# Shaping an antibody against a SLOG family protein

The starting design is an antibody Fv that sits across helices and neighbouring loops of a SLOG family protein from Antarcticirhabdus aurantiaca. Nothing here has been assayed: every structure and every effect on binding is a model's prediction.

Target sequence: MVIFKRVLVCGSDRLGDWQGIFDALDALAAQFYEEATQLGAATHIIIIHEGRGRGVGGYADGWAVANRASVDEYPSEWMPAGTARNKRIFELAQPDVVLAFSCDSRCLHMVSLARKAGIAVHVLAASGRKRPQRRGRQQHRS

Starting design: VH: DVQLQESGPGLVKPSQSLSLTCSVTGYSISRLGMWNWIRQFPGNKLEWMGYIFWDGETGYNPSLKNRVSITRDTSKNQFFLKLNSVTAEDTARYYCTRIRVRSSYWGQGTLVTVSA VL: DIVMTQSQKFMSTSVGDRVSITCKASQNVRRLLAWYQQKPGQSPKLLIYSATNRQTGVPDRFTGSGSGTDFTLTINNMKSEDLADYFCQQLYSLPVTFGAGTKLELK

The two are predicted to dock like this:
Amino acid sequence: MVIFKRVLVCGSDRLGDWQGIFDALDALAAQFYEEATQLGAATHIIIIHEGRGRGVGGYADGWAVANRASVDEYPSEWMPAGTARNKRIFELAQPDVVLAFSCDSRCLHMVSLARKAGIAVHVLAASGRKRPQRRGRQQHRS
Amino acid sequence: DVQLQESGPGLVKPSQSLSLTCSVTGYSISRLGMWNWIRQFPGNKLEWMGYIFWDGETGYNPSLKNRVSITRDTSKNQFFLKLNSVTAEDTARYYCTRIRVRSSYWGQGTLVTVSA
Amino acid sequence: DIVMTQSQKFMSTSVGDRVSITCKASQNVRRLLAWYQQKPGQSPKLLIYSATNRQTGVPDRFTGSGSGTDFTLTINNMKSEDLADYFCQQLYSLPVTFGAGTKLELK
Repeated sequence: MVIFKRVLVCGSDRLGDWQGIFDALDALAAQFYEEATQLGAATHIIIIHEGRGRGVGGYADGWAVANRASVDEYPSEWMPAGTARNKRIFELAQPDVVLAFSCDSRCLHMVSLARKAGIAVHVLAASGRKRPQRRGRQQHRS
Repeated sequence: DVQLQESGPGLVKPSQSLSLTCSVTGYSISRLGMWNWIRQFPGNKLEWMGYIFWDGETGYNPSLKNRVSITRDTSKNQFFLKLNSVTAEDTARYYCTRIRVRSSYWGQGTLVTVSA
Repeated sequence: DIVMTQSQKFMSTSVGDRVSITCKASQNVRRLLAWYQQKPGQSPKLLIYSATNRQTGVPDRFTGSGSGTDFTLTINNMKSEDLADYFCQQLYSLPVTFGAGTKLELK
């Protein structure tokens, strides 16, 4: 039995923290593998992003290649435009979880759609100025 | 379990309007969703006609040259197709659908014949 | 509009055969490609989503392959219940578009 996990990755193209994105995806993948093992199942991960040249999509795509995950890409030239675009992506892609990094207004709209649907959302804060990472943890205790 | 069912007249005269109803059960059309009309011509060609979102926003296939409108009545959990100025080329089986990447829901389809 | 071309309108086959149905997109549709089966008097039924993934309840003799512009639906060990029309569909852009279909027939 294979369990599919669909991870929508969105966020500002100002985000420079590819390691933060990879760490978050690694943690989610580990959680998914653990959950599937308890059910006697394997996991297949599908990364959903808005294109390699928009926001964090390139980093998410790179993670997918490195981890043998599938990719569902929805580039910026995709129709329809505006808020209808996000609604169609969400409807089609059916994410199980949303990872949001340094959200702009489009990413915040996607987060809103996910929360309204009861889908897990992880918003990873980052400013236009990236803070130095201390000892590899956002908390110095668990 | 989501189910869709089309209804409406099976015979329409040329130059008149085609009007169809999609009745949805098992899911509220006011919840997140994109609801479509698709038709299938004699010879099996499928054509997507347009959508209505859960919040009422619509979009249409440009090939229909603004003859199409899609509306809804959320209190009855129904959405509607209107196609104006029909000709014999509009004879087709009309489906209401919800199409997602991992799931696809289709009504049984209703045949509409445009004939004098 | 993205044109979906199924060059094989009809295919004659026998029970037990391996059958391959092709679909070509006029533009890159990534993996947003679906395969549908339609039997007489029925609505289309989703078989394969995201180019390669079988829908729940679809036998493993059905496999999808390809990405981008060139896609294939393969039926291994064809059975009489597999006689139907098969359509590809892209979900990459609006309007959603379909191939013209491939009809499987017994020899």

Numbering runs sequentially along each chain, without an antibody scheme. Binder residues carry VH or VL; all others belong to the target.

At the centre, VH Arg98 and VH Arg100 form salt bridges with the target's helical Glu91, while VH Asp55 and VH Glu57 pair with Lys87, one turn away. VL rests against Tyr74, Pro75 and Trp78.

## Around the target's Glu91 and Gln94

What happens when VH serine 103 changes to glutamine and VL leucine 94 to phenylalanine? Predicted affinity increases greatly. In CDR-H3, the longer glutamine hydrogen-bonds to Gln94, which serine only grazed. In CDR-L3, the ring keeps leucine's contact with Arg88 and trades Pro80 for Leu92. Arg88 also gains a hydrogen bond from VH Tyr51 and loses one to the VL Leu91 backbone. Better reach and hydrophobic packing may both contribute, and this mutant becomes the current lead.

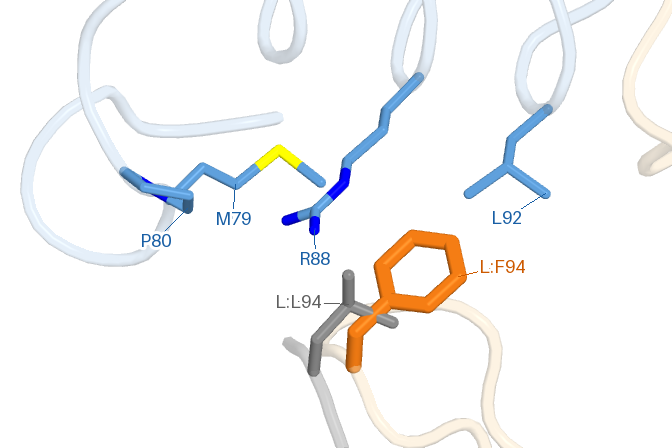
VL leucine 94 to phenylalanine, with the old side chain gray, the new one orange and target residues, including Pro80, Arg88 and Leu92, blue. These views use one predicted model apiece and draw its polar contacts as dashes; the text goes by what most predictions agree on, which may be fewer bonds.

How does CDR-H3 respond to changing VH arginine 100 to methionine and VH arginine 102 to valine? Predicted affinity decreases sharply, and the model cannot place the mutant reliably. In the current lead these arginines pair with Glu91 and Asp96 respectively, salt bridges that hydrophobic side chains cannot supply.

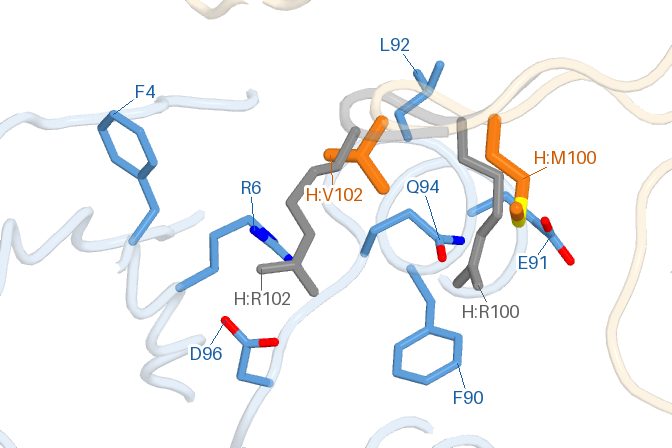
VH arginine 100 to methionine and VH arginine 102 to valine, near target Glu91, Gln94 and Asp96.

What about VH glycine 33 to leucine, VH tyrosine 51 to lysine and VH arginine 100 to leucine? The result is a large decrease in predicted affinity, with no dependable pose. The tyrosine bonded to Arg88, which lysine might repel. Beside Glu91, the leucines remove a positive charge and add bulk where glycine hardly made contact.

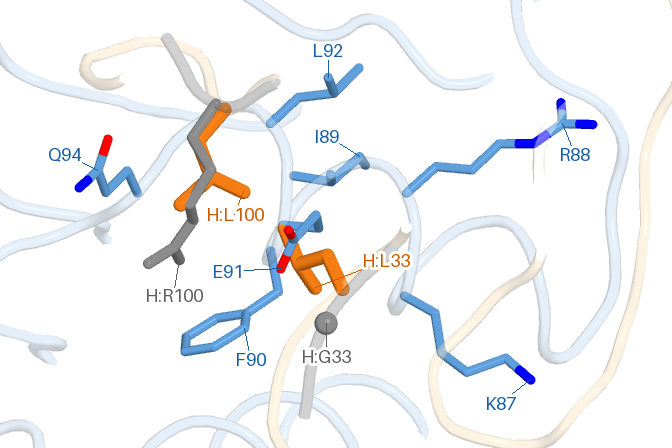
VH arginine 100 to leucine and VH glycine 33 to leucine, laid onto the earlier pose near target Arg88 and Glu91.

What follows from VH arginine 100 to glutamine with VL arginine 31 to lysine? Predicted affinity decreases steeply. Glutamine still hydrogen-bonds to Glu91 and touches Gln94, but forms no salt bridge. Lysine, though positive, loses the bridge to Asp72, and VH Met34 loses its backbone bond to Glu91. Charge and reach both seem to matter.

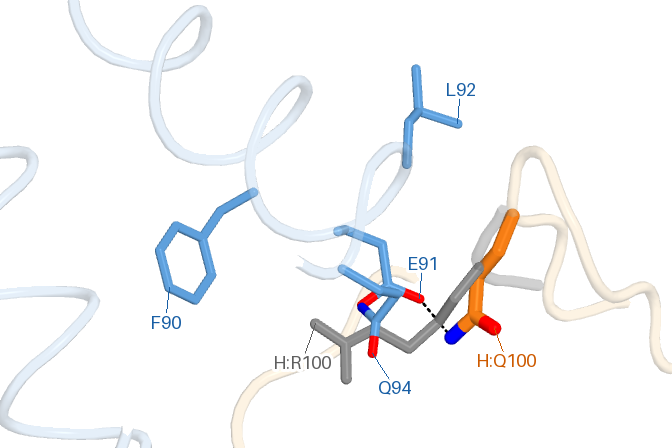
VH arginine 100 to glutamine, beside target Glu91 and Gln94.

## The helical face and the neighbouring strands

Where do VH leucine 32 to isoleucine, VH tryptophan 54 to tyrosine and VH glutamine 103 to asparagine take the design? Predicted affinity increases. In CDR-H1, isoleucine keeps Lys116 and Ala117 and adds Phe90, suggesting a closer fit to this largely nonpolar patch. Tyrosine stays against Lys87 but gives up Leu113, and asparagine preserves the Gln94 hydrogen bond. No single change can take the credit, and all three enter the current lead.

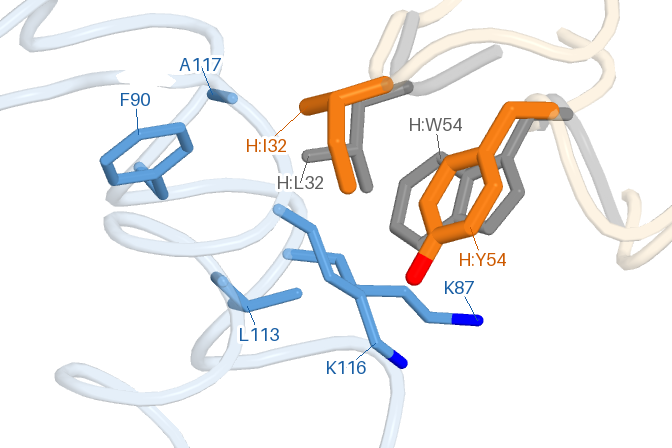
VH leucine 32 to isoleucine and VH tryptophan 54 to tyrosine, with target Lys87, Phe90, Leu113 and Ala117.

How does a mutant combining VH arginine 100 to phenylalanine, VL arginine 30 to aspartate and VL tyrosine 92 to alanine fare? Its predicted affinity decreases greatly, and its placement is uncertain. The arginines bridged to Glu91 and Glu73, and the tyrosine lay against Pro75 and Trp78. Aspartate may also repel Glu73.

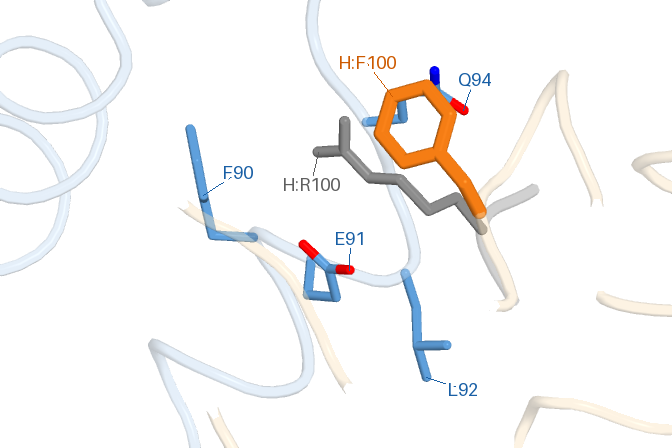
VH arginine 100 to phenylalanine, overlaid on the earlier pose beside target Glu91 and Gln94.

What comes of VL serine 50 to arginine and VL phenylalanine 94 to lysine? A large decrease in predicted affinity follows, without a trustworthy pose. Serine hydrogen-bonded to Asp72 on a target strand, where arginine may be too bulky despite its complementary charge. Lysine would put a positive charge beside Arg88 in place of a ring that also covered Leu92.

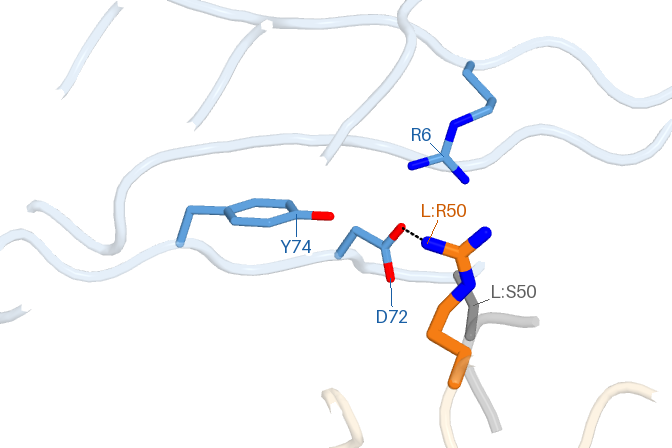
VL serine 50 to arginine, with target Arg6, Asp72 and Tyr74.

Which way do VH arginine 102 to glutamate and VL tyrosine 49 to leucine move the prediction? Predicted affinity decreases sharply. Glutamate removes a positive charge close to the target's Arg6 but forfeits the Asp96 salt bridge. The framework leucine reaches Leu92, whereas tyrosine only brushed Phe4 and Arg6. However, VH Val101 stops packing against Leu92, and the VL bridges to Asp72 and Glu73 disappear. These losses apparently outweigh any relief from repulsion.

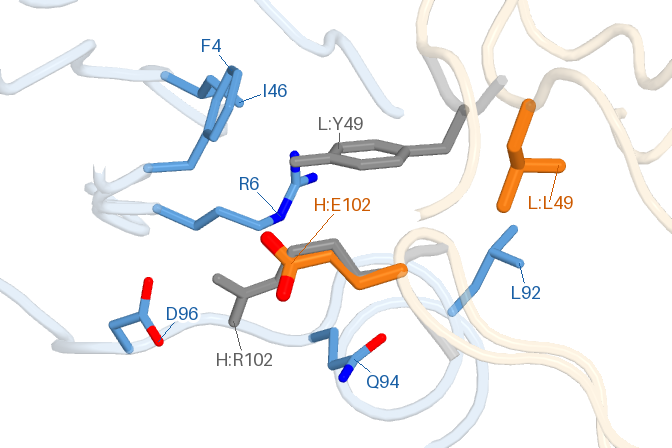
VH arginine 102 to glutamate and VL tyrosine 49 to leucine, near target Arg6, Leu92 and Asp96.

What is the effect of VH phenylalanine 53 to leucine, VH tyrosine 54 to asparagine and VL leucine 32 to glutamine? Predicted affinity decreases by a wide margin. Without their rings, VH position 53 loses Arg88 and VH position 54 loses Lys87. Glutamine adds a bond to the Glu73 backbone, but the pose shifts and VL Ser50 loses its bond to Asp72. The rings may steady the binder against those long basic side chains.

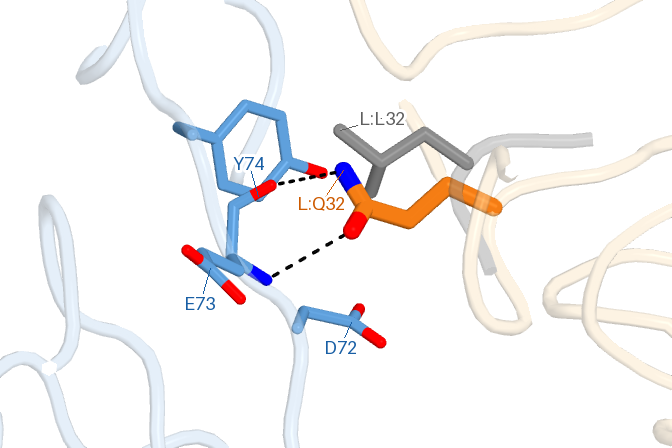
VL leucine 32 to glutamine, alongside target Asp72, Glu73 and Tyr74.

## The patch at the target's Phe90

What if VH isoleucine 32 changes to arginine, VL glutamine 27 to lysine and VL serine 50 to threonine? Predicted affinity decreases greatly, and no reliable arrangement emerges. Arginine may suit isoleucine's site poorly, beside Phe90, Ala117 and positive Lys116. Threonine could disturb serine's bond to Asp72, while the glutamine only skimmed Trp78.

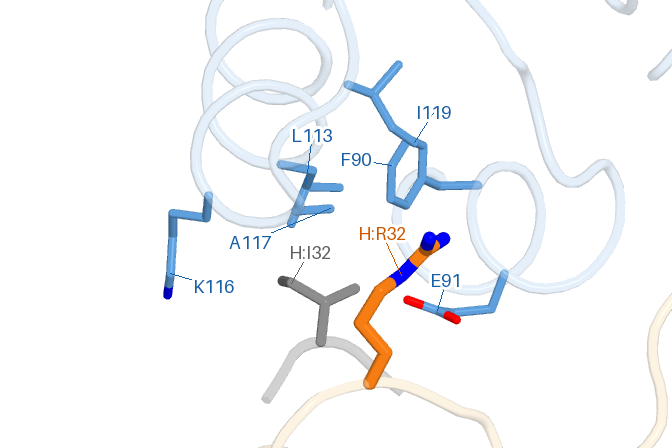
VH isoleucine 32 to arginine, near target Phe90, Lys116 and Ala117.

And VH isoleucine 32 to tyrosine with VL arginine 31 to leucine? This pair brings a steep decrease in predicted affinity. Tyrosine keeps Phe90 and Ala117 and bonds to the backbones of Lys87 and Glu91, but loses Lys116. Leucine gives up arginine's Asp72 salt bridge and its bond to the Val71 backbone, perhaps costing more than the new bonds return.

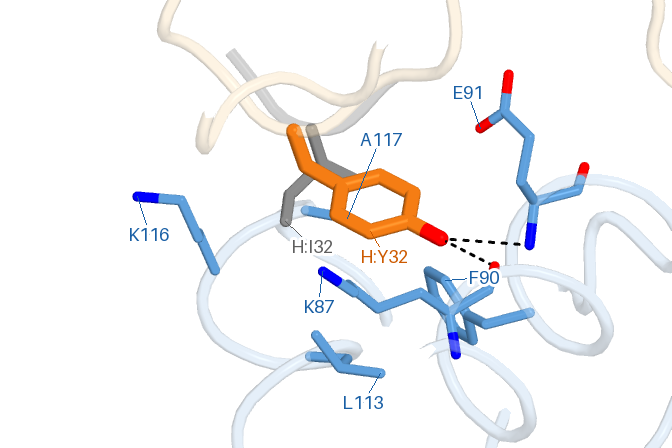
VH isoleucine 32 to tyrosine, among target Lys87, Phe90, Glu91 and Ala117.

## CDR-H3 and the VL loops

What do VH arginine 102 to asparagine and VL tyrosine 49 to histidine do together? They decrease predicted affinity greatly and leave the pose unresolved. The tyrosine scarcely met the target, so losing arginine's bridge to Asp96 and its packing against Arg6 is the likelier cause.

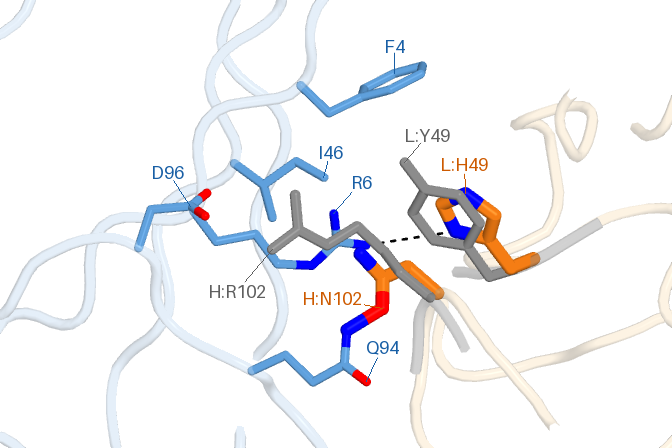
VH arginine 102 to asparagine and VL tyrosine 49 to histidine, with target Phe4, Arg6 and Asp96.

How about VH phenylalanine 53 to isoleucine with VL tyrosine 92 to alanine? Predicted affinity decreases sharply, and the model finds no convincing placement. One ring lay against Lys87 and Arg88, the other against Pro75 and Trp78. This mutant cannot separate their contributions.

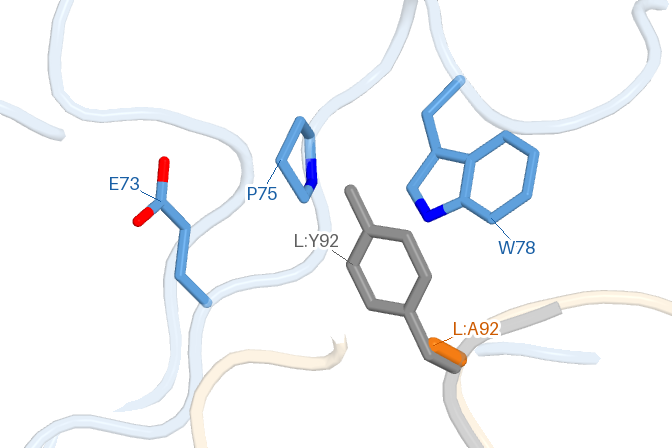
VL tyrosine 92 to alanine, superimposed on the earlier pose near target Pro75 and Trp78.

What results from VH asparagine 103 to histidine and VL phenylalanine 94 to leucine? The decrease in predicted affinity is large, and the pose is uncertain. Histidine may not reproduce the amide's bond to Gln94, and leucine may cover Arg88 and Leu92 less well. The starting design docks with that same leucine, however, so it does not rule out a pose.

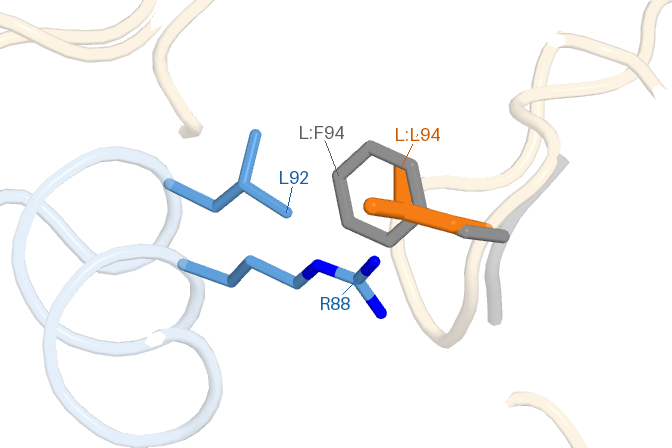
VL phenylalanine 94 to leucine, laid onto the earlier pose beside target Arg88 and Leu92.

What happens with VL leucine 32 to threonine and VL tyrosine 92 to glycine? Predicted affinity increases, and both changes join the current lead. Threonine keeps Tyr74 and trades Asp72 for Trp78, while glycine gives up the ring's packing against Pro75 and Trp78. VL Arg30 now reaches Pro75 and VH Arg100 bonds to the Phe90 backbone, although VH Val101 loses its packing against Leu92 and VH Arg102 a bond to the Gln94 backbone. Smaller residues may let their neighbours settle closer, but the contacts do not fully explain the gain.

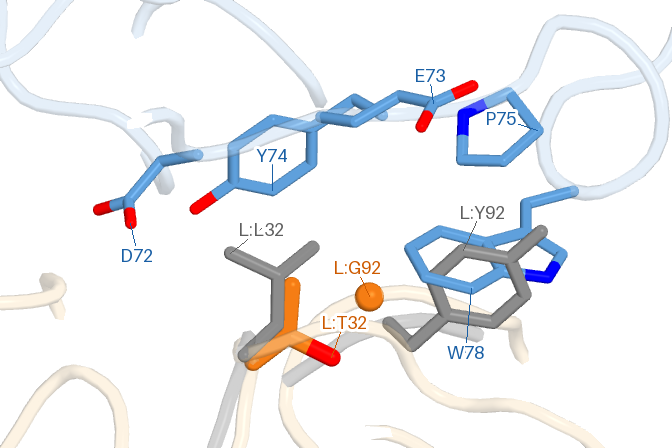
VL leucine 32 to threonine and VL tyrosine 92 to glycine, with target Tyr74, Pro75 and Trp78.

## The whole interface

This mutant is the best design overall, with predicted affinity far above the start. It carries VH Ile32, VH Tyr54, VH Asn103, VL Thr32, VL Gly92 and VL Phe94, and its interface is modelled with confidence.

Final design: VH: DVQLQESGPGLVKPSQSLSLTCSVTGYSISRIGMWNWIRQFPGNKLEWMGYIFYDGETGYNPSLKNRVSITRDTSKNQFFLKLNSVTAEDTARYYCTRIRVRNSYWGQGTLVTVSA VL: DIVMTQSQKFMSTSVGDRVSITCKASQNVRRTLAWYQQKPGQSPKLLIYSATNRQTGVPDRFTGSGSGTDFTLTINNMKSEDLADYFCQQLGSFPVTFGAGTKLELK

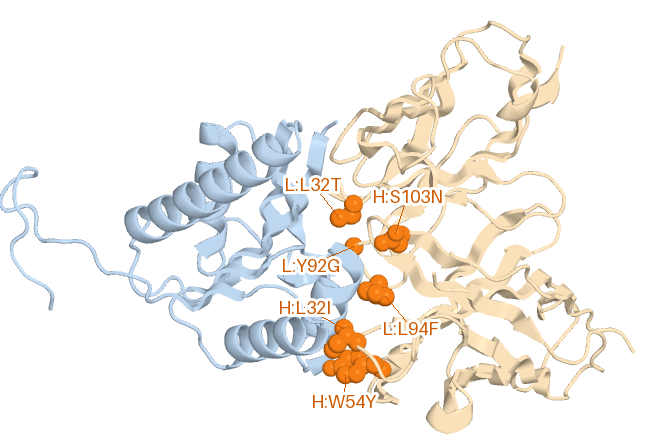
The final complex, with the target pale blue, the binder pale orange and side chains that differ from the start as orange spheres.

Because every mutant combines changes, preferences at single positions are inferences. The predictions favor matched charges: arginines at VH 98 and 100 for Glu91, at VH 102 for Asp96, and at VL 30 and 31 for Glu73 and Asp72. The acidic VH Asp55 and VH Glu57 complement Lys87, though they, like VH Arg98, are never varied.

Around those charges, the predictions favor a branched hydrophobic residue at VH 32, aromatic rings at VH 51, 53 and 54 and VL 94, an amide at VH 103 and a small hydroxyl at VL 50. Near Trp78, they favor threonine at VL 32 paired with glycine at VL 92. They disfavor replacing the bridging arginines, putting charges into hydrophobic contacts, and buying a new hydrogen bond at the price of a salt bridge or the aromatic packing along Lys87 and Arg88.